# A Minibinder for a Corallococcus DUF5953 Protein

The target was a DUF5953 family protein, or possibly one domain of it, from an unclassified Corallococcus.

Target sequence: MARPVMISGRGSSGRLSPGGQARLDVHAEIPLDAPAIAAAAAVLEAVAEGAHSHWGHASPYGYGSEVAQQFRRSPHGPERSPRGLPMLNLPEKLPTPAIPWFLGWLNYWSAATAQAIGFPDPARDTELLTQARRTASGGWIVQLTDVPLAYDNPAHLDTLRRAYERFPQIGGRAAP

Its site comprised a strand (Leu24 to Ile30), an alanine-rich helix (Ala34 to Gly50) and a neighboring stretch (Thr130 to Ala136). All structures and binding outcomes were computed predictions, not measurements.

The starting binder had 63 residues and could not be placed reliably on the target.

Starting sequence: DKDYSYDGKDSSVTMSDVDDNTKRIVVITKPKGEDKKYEFVFEFKFKDGEGTLKLKSKKELDN

Co-folded model of the target and the binder:
């Protein structure tokens, strides 16, 4: 039974914003087959641009369970998740809505998000830029792995770890 | 109605309005290693900071 690809994005100003900015959550399931994989980046872009999202992602079903193991629930907890990934601050502790909560297989970063995390840096992002493209609004679609990212694939996990090291702002681990 | 169009190497995307809170997204894509193109039609509803995306159809294109 093929697992769907999940598409999610956040455009909210934060969970406890008394300023009244609308919270944006987008979730979709798309069958995981060759045509859907080929379409996934285009779908993410269209949804994120149409909703004016700060950031979003497309990732395989079950990805959210792995991300949940990365959230820091105690100031005295481990520095690394069971997978060896950096711990991420809870979303309500992030400094701006422009900061992504986490990295996905496919990532949409608005211009504001890209600026907040320091992407792109031509000297640091040469390889990543070969897997990225600009959007009409000046944002980015950024692909971390050639096929849907799987936590039990050591090369994918290594790629994900390196990406977290490159962008310490993601998950609120460093200031913008 | 205004359309957002993305003409990538393997895909094209058209977005059009269905109503004030609903957009239709049509993706034409050709998977690598296949000769055939596929059409996906989605409806994206966005209201009050909430968005839902539903796949309405998927079909193989012949010509």
């Amino acid at each position: 039974m093929a697992r769907p690809v999940m598409i999610s994005g956040r455009g909210s100003s934060g969970r406890l914003s008394p300023g009244g900015q609308a919270r944006l959550d987008v979730h979709a399931e798309i069958p995981l087959d060759a045509p859907a994989i080929a379409a996934a980046a285009a779908v993410l872009e269209a949804v994120a641009e149409g909703a004016h999202s700060h950031w979003g992602h497309a990732s395989p079903y079950g990805y959210g369970s792995e991300v949940a193991q990365q959230f820091r629930r105690s100031p005295h907890g481990p520095e690394r998740s069971p997978r060896g990934l950096p711990m991420l601050n809870l979303p309500e502790k992030l400094p701006t809505p422009a900061i992504p909560w986490f990295l996905g297989w496919l990532n949409y970063w608005s211009a504001a998000t890209a600026q907040a995390i320091g992407f792109p840096d031509p000297a640091r992002d040469t390889e990543l830029l070969t897997q990225a493209r600009r959007t009409a609004s000046g944002g980015w679609i950024v692909q971390l792995t050639d096929v849907p990212l799987a936590y039990d694939n050591p090369a994918h996990l290594d790629t994900l770890r390196r990406a977290y090291e490159r962008f310490p702002q993601i998950g609120g681990r460093a200031a913008p | 109605d205004k359309d957002y169009s993305y003409d990538g190497k393997d895909s094209s995307v058209t977005m059009s309005d269905v109503d004030d809170n609903t957009k239709r997204i049509v993706v034409i894509t050709k998977p690598k290693g296949e000769d055939k193109k596929y059409e996906f039609v989605f409806e994206f509803k966005f209201k009050d900071g909430e968005g839902t995306l539903k796949l309405k159809s998927k079909k193989e294109l012949d010509n």

## F44L and K58R

As a variant of the starting design, F44L/K58R was predicted to be a far stronger binder. A defined complex emerged, in which the binder's Leu44, on strand 4, rested against target Val26 and its Arg58, on strand 5, formed a salt bridge with target Asp33. Either mutation could have been responsible. This mutant became the current lead.

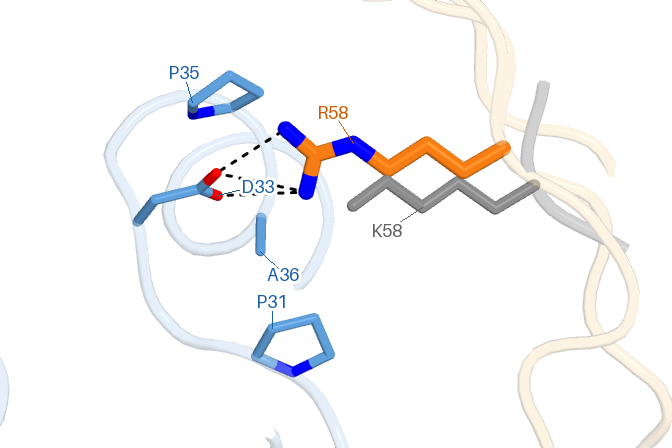
K58R near target Asp33 and Pro35, with the old side chain gray, the new one orange and target residues blue. The close-ups each come from a single predicted structure, whose polar contacts are dashed; only those that persist from model to model count as bonds in the text.

## T29R

All told, the T29R mutant was predicted to bind about as well as the current lead. Like threonine, arginine on strand 3 lay against target Ala38. It added a hydrogen bond to that residue's backbone but approached target Arg133, so repulsion may have offset the gain. It was not retained.

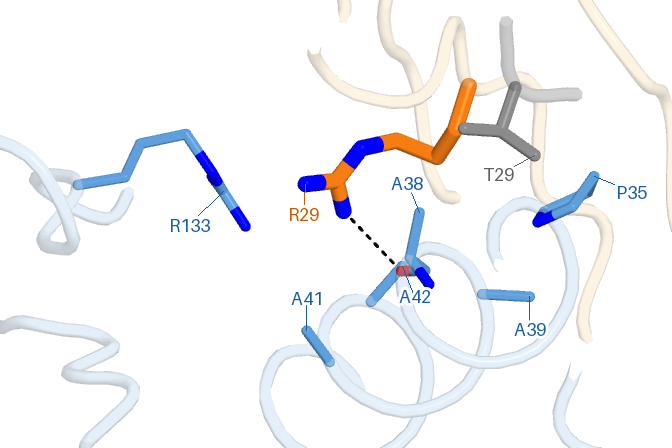
T29R near target Ala38 and Arg133.

## Y4H and L53N

In the Y4H/L53N mutant, the predicted interaction was greatly weakened, and no reliable complex remained. The binder's Tyr4, on strand 1, had hydrogen-bonded to target Glu45 and touched Ala46, Glu49 and Ala136. Its Leu53 had paired with the backbone of target His27 and covered Ala28 and Val43, a nonpolar patch probably ill-suited to asparagine. Both mutations were dropped.

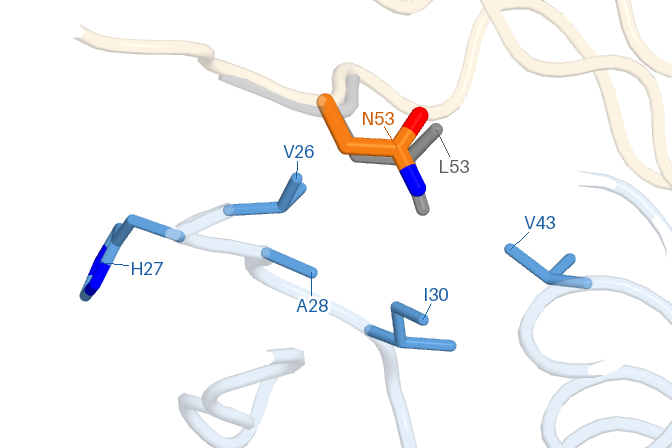
L53N, laid onto the earlier pose, near target His27, Ala28 and Val43.

## Y4L and M15L

Y4L/M15L was predicted to be about as effective a binder as the current lead. The binder's Leu4 still touched target Glu45 and Glu49, without tyrosine's hydrogen bond. On strand 2, Leu15 met target Gly50 where methionine had covered Ala46 and Val47. The binder's Leu53 lost its backbone pairing, while its Tyr6, Lys23 and Ile25 found new contacts, perhaps compensating. The lead was unchanged.

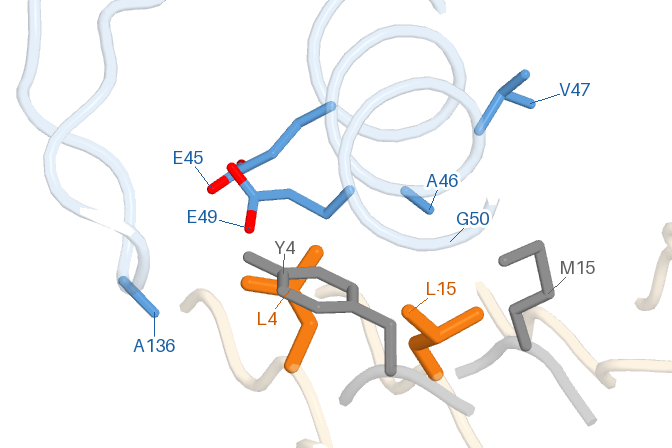
Y4L and M15L near target Glu45, Ala46, Glu49 and Gly50.

## Y6F and V27L

The Y6F/V27L mutant was predicted to bind far more weakly, with no dependable placement, and was discarded. The binder's Tyr6 had only grazed target Glu45 and Arg133, whereas its Val27 had sat against target Ala39 and Ala42. Leucine may have been too long for that close fit, although the missing tyrosine hydroxyl could also have mattered.

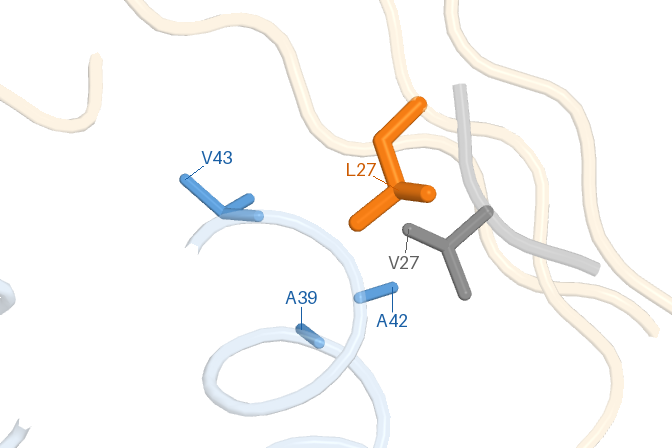
V27L near target Ala39, Ala42 and Val43.

## D7K and E34S

In the D7K/E34S mutant, the modelled interaction was strengthened. Binder position 7, on strand 1, made no lasting contact before or after, and loop residue 34 lost its faint contact with target Ala34 and Pro35. The binder's Tyr4 gained a hydrogen bond to the backbone of target Ala136, but the mutated residues' own contacts did not explain the improvement. This mutant became the current lead.

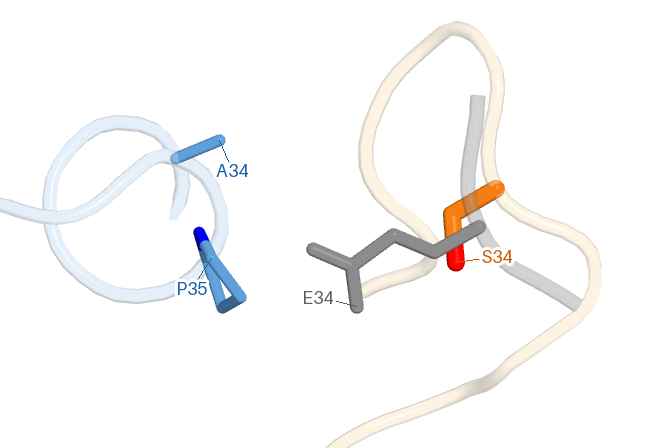
E34S near target Ala34 and Pro35.

## Y6F and L44Y

Against the current lead, Y6F/L44Y was a far weaker predicted binder and was rejected. The binder's Phe6 kept tyrosine's contact with target Glu45 but not with Ala136, while Tyr44 still touched target Val26. Binder Tyr4 also lost contact with Ala136, including the hydrogen bond. Both Y6F mutants had now fared badly, suggesting a role for the hydroxyl, though neither isolated it.

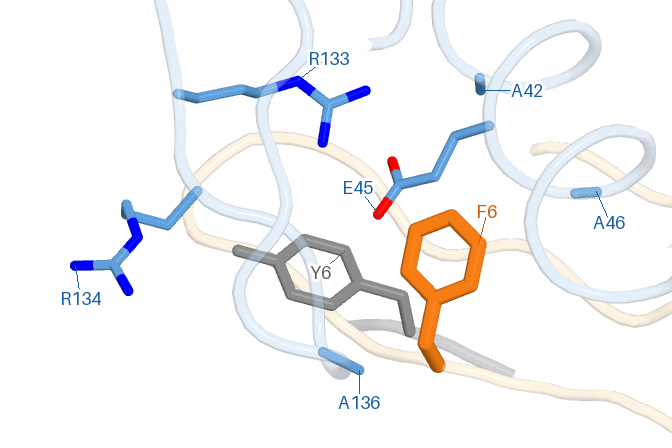
Y6F near target Glu45 and Ala136.

## I25V and F40Y

Overall, I25V/F40Y was expected to bind much more weakly and was set aside. Shortening the binder's Ile25, on strand 3, removed its contact with target Val43. On strand 4, Phe40 had covered target Pro35, Ala36 and Ala39; tyrosine kept Pro35 and hydrogen-bonded to the Ala36 backbone. The binder shifted, and its Tyr4 lost target Ala136. One new hydrogen bond apparently could not replace the lost contacts.

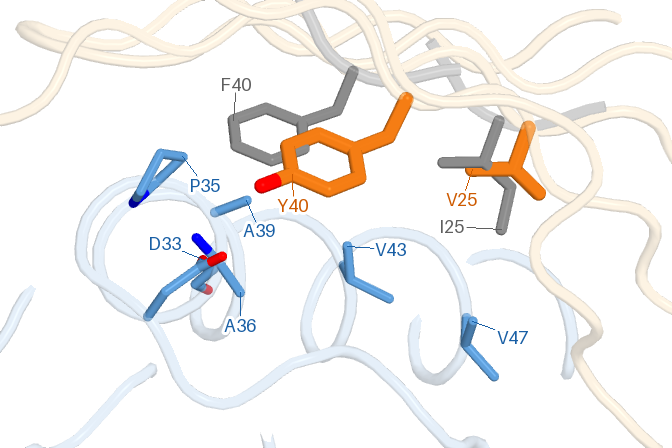
F40Y and I25V near target Pro35, Ala36, Ala39 and Val43.

## D1E and F40R

With D1E and F40R, the computed interaction was severely weakened, leaving no credible complex. The binder's terminal Asp1 had made no stable contact, so the likelier cause was charged Arg40 facing the nonpolar target residues Pro35, Ala36 and Ala39. Neither mutation was kept.

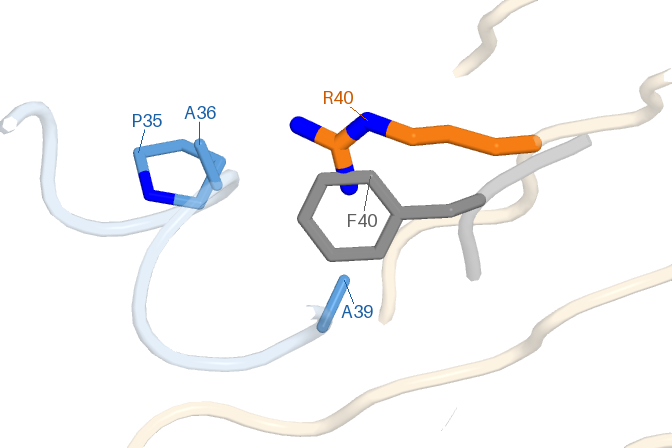
F40R near target Pro35, Ala36 and Ala39.

## F40L and E50P

F40L/E50P was predicted to be a weaker binder than the current lead, which it did not replace. The binder's Leu40 reached the same three target residues as phenylalanine, though perhaps with less surface. Its Pro50 lay against target Asp25, which glutamate had only brushed. Proline lacks a backbone amide hydrogen and might also have distorted strand 5.

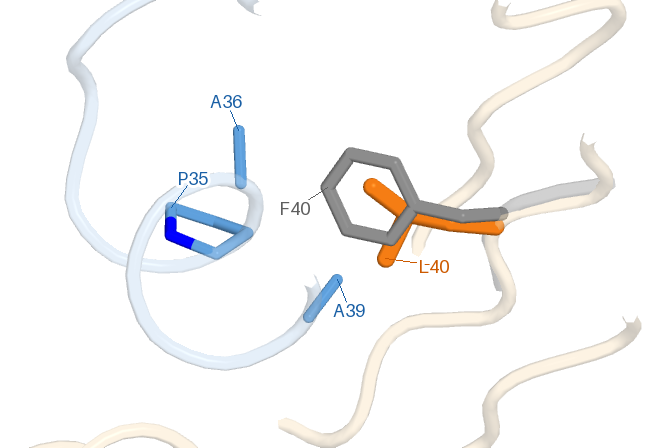
F40L near target Pro35, Ala36 and Ala39.

## V27P and L53F

On balance, V27P/L53F bound far more weakly in the prediction and was not pursued. The binder's Phe53 kept leucine's contacts and added target Ile7 and Val26, while its Pro27 exchanged target Ala42 for Val43. However, binder Phe42 lost target Ala39, and binder Tyr4 lost Ala136. Proline within strand 3, or extra bulk at position 53, may have disturbed the sheet's fit.

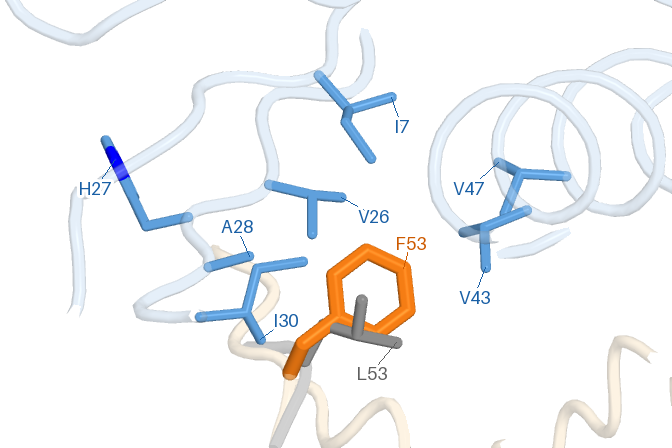
L53F near target Ile7, Val26, Ala28 and Val43.

## K2R, M15I and E50D

In the K2R/M15I/E50D mutant, the predicted interaction was sharply weakened. Binder position 2 remained without steady contact. Its Ile15 kept target Ala46 but lost Val47, and its Asp50 came close to the like-charged target Asp25. Binder Ile25 and Phe42 also lost helix contacts. Poorer packing and repulsion were both plausible causes, and the current lead stood.

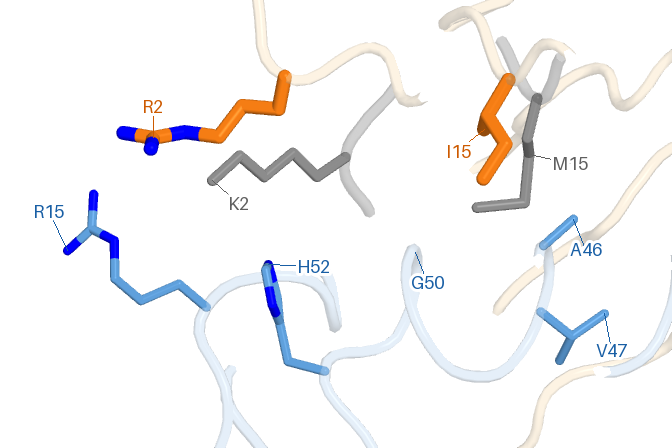
M15I and K2R near target Arg15, Ala46 and Val47.

## S11R

As a variant of the current lead, S11R was a stronger predicted binder. Serine on strand 2 had made no lasting contact. Arginine formed a salt bridge with target Glu45, hydrogen-bonded to the backbone of target Arg134 and lay along target Arg133. These gains apparently outweighed the like charge of Arg133. This mutant became the current lead.

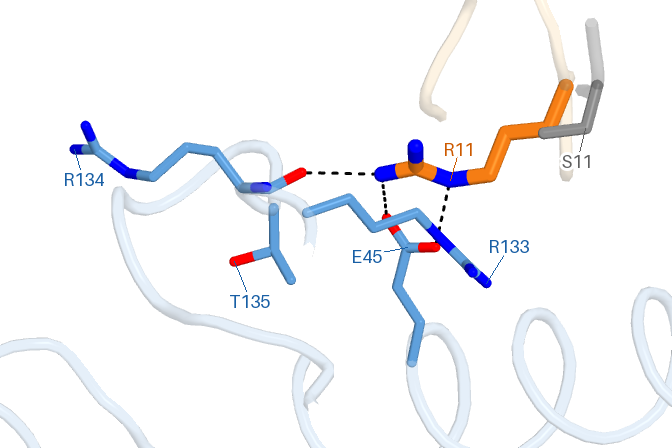
S11R near target Glu45, Arg133 and Arg134.

## D1S, N21D and T29V

All told, D1S/N21D/T29V was predicted to bind more strongly. Neither Ser1 nor Asp21, both in binder loops, engaged the target steadily, although Asp1 had skimmed target Gly50 and Ala51. The binder's Val29 met target Ala38 as threonine had. Replacing a hydroxyl with a methyl may have suited that nonpolar neighbor, but the contacts did not explain the gain. This mutant became the current lead.

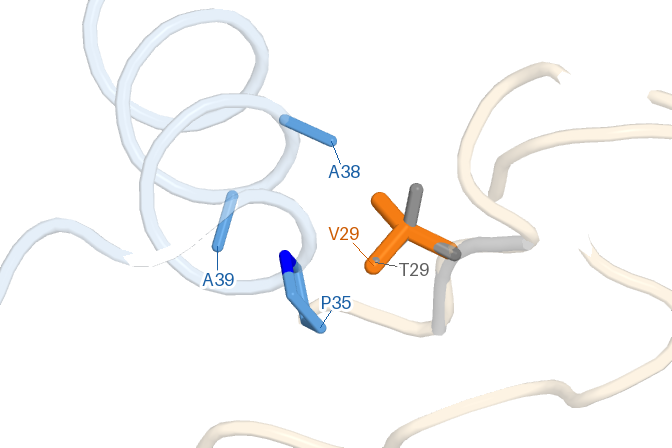
T29V near target Pro35, Ala38 and Ala39.

## R11D and G51L

In the R11D/G51L mutant, the modelled interaction was much weakened. The binder's Asp11 kept none of arginine's contacts. On strand 5, Gly51 had formed backbone hydrogen bonds with target Asp25 and His27; leucine touched target Leu24 and Val26 but kept only the His27 bond. Losing the salt bridge and loosening the strand pairing could both have contributed. The lead was retained.

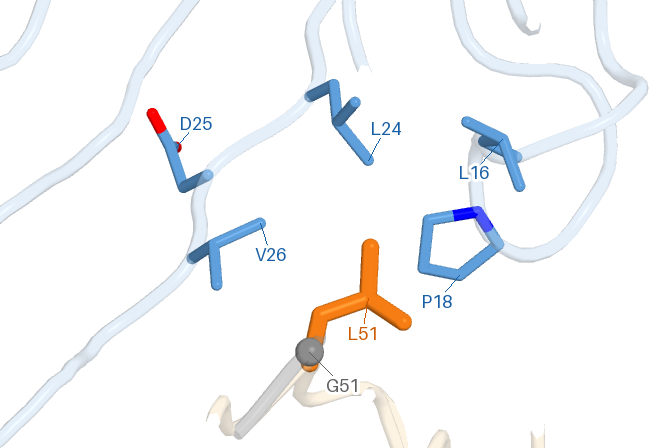
G51L near target Leu24, Asp25 and Val26.

## S5T, M15L and R58K

S5T/M15L/R58K was expected to be a far weaker binder than the current lead and was rejected. The binder shifted, and its Thr5 lost serine's slight contact with target Ala136. Its Leu15 left target Ala46 and Val47, while its Lys58 failed to bridge to target Asp33. Because M15L had been tolerated alongside Y4L, the lost salt bridge was a reasonable but unproven suspect.

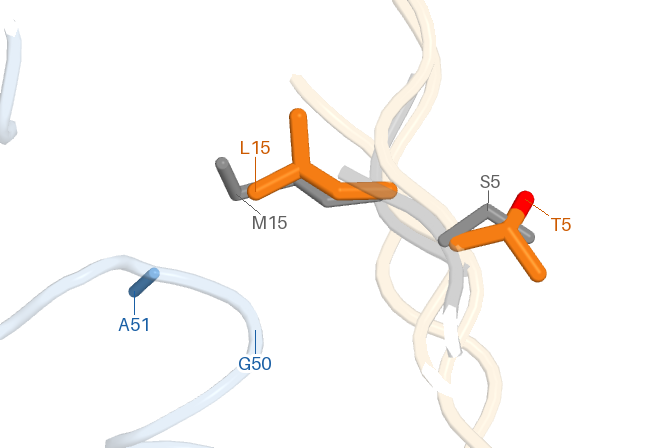
M15L and S5T near target Gly50 and Ala51, with the old binder laid onto the new pose.

## The resulting design

The best design combined D1S, D7K, S11R, N21D, T29V, E34S, F44L and K58R. It had a confidently modelled interface and was predicted to bind far more strongly than the starting design.

Final sequence: SKDYSYKGKDRSVTMSDVDDDTKRIVVIVKPKGSDKKYEFVFELKFKDGEGTLKLKSRKELDN

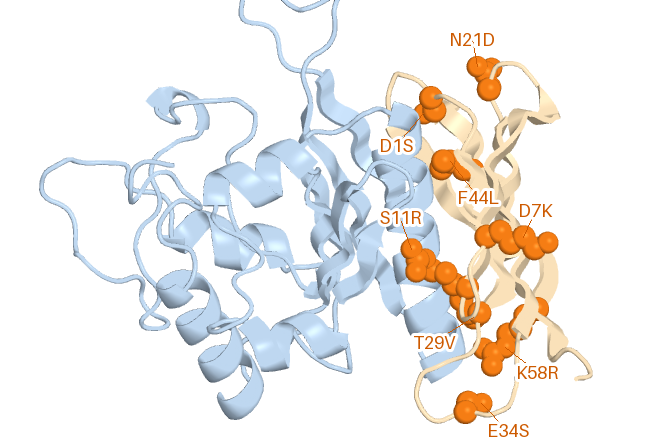
The final complex, with the target pale blue, the binder pale orange and side chains differing from the start as orange spheres.

## What the target favored

The predictions favored a nonpolar sheet laid over the target helix: binder Val13, Val27 and Val29 against its alanines, Met15 and Ile25 reaching its valines, and Phe40 and Phe42 around target Ala39. Binder Gly51 and Leu53 paired with the backbone of the target strand, with Leu44 and Phe46 covering its nonpolar side chains.

At the margins, the predictions favored binder arginines at positions 11 and 58, opposite target Glu45 and Asp33, and tyrosines at 4 and 6 near target Ala136. Only Arg11 was shown by a single mutation to improve predicted binding.

The predictions disfavored polar or charged groups at binder positions 40 and 53, leucine at 27 or 51, proline within the contacting strands, and aspartate at 11 or 50. These cautions came from combined mutations and remained inferences.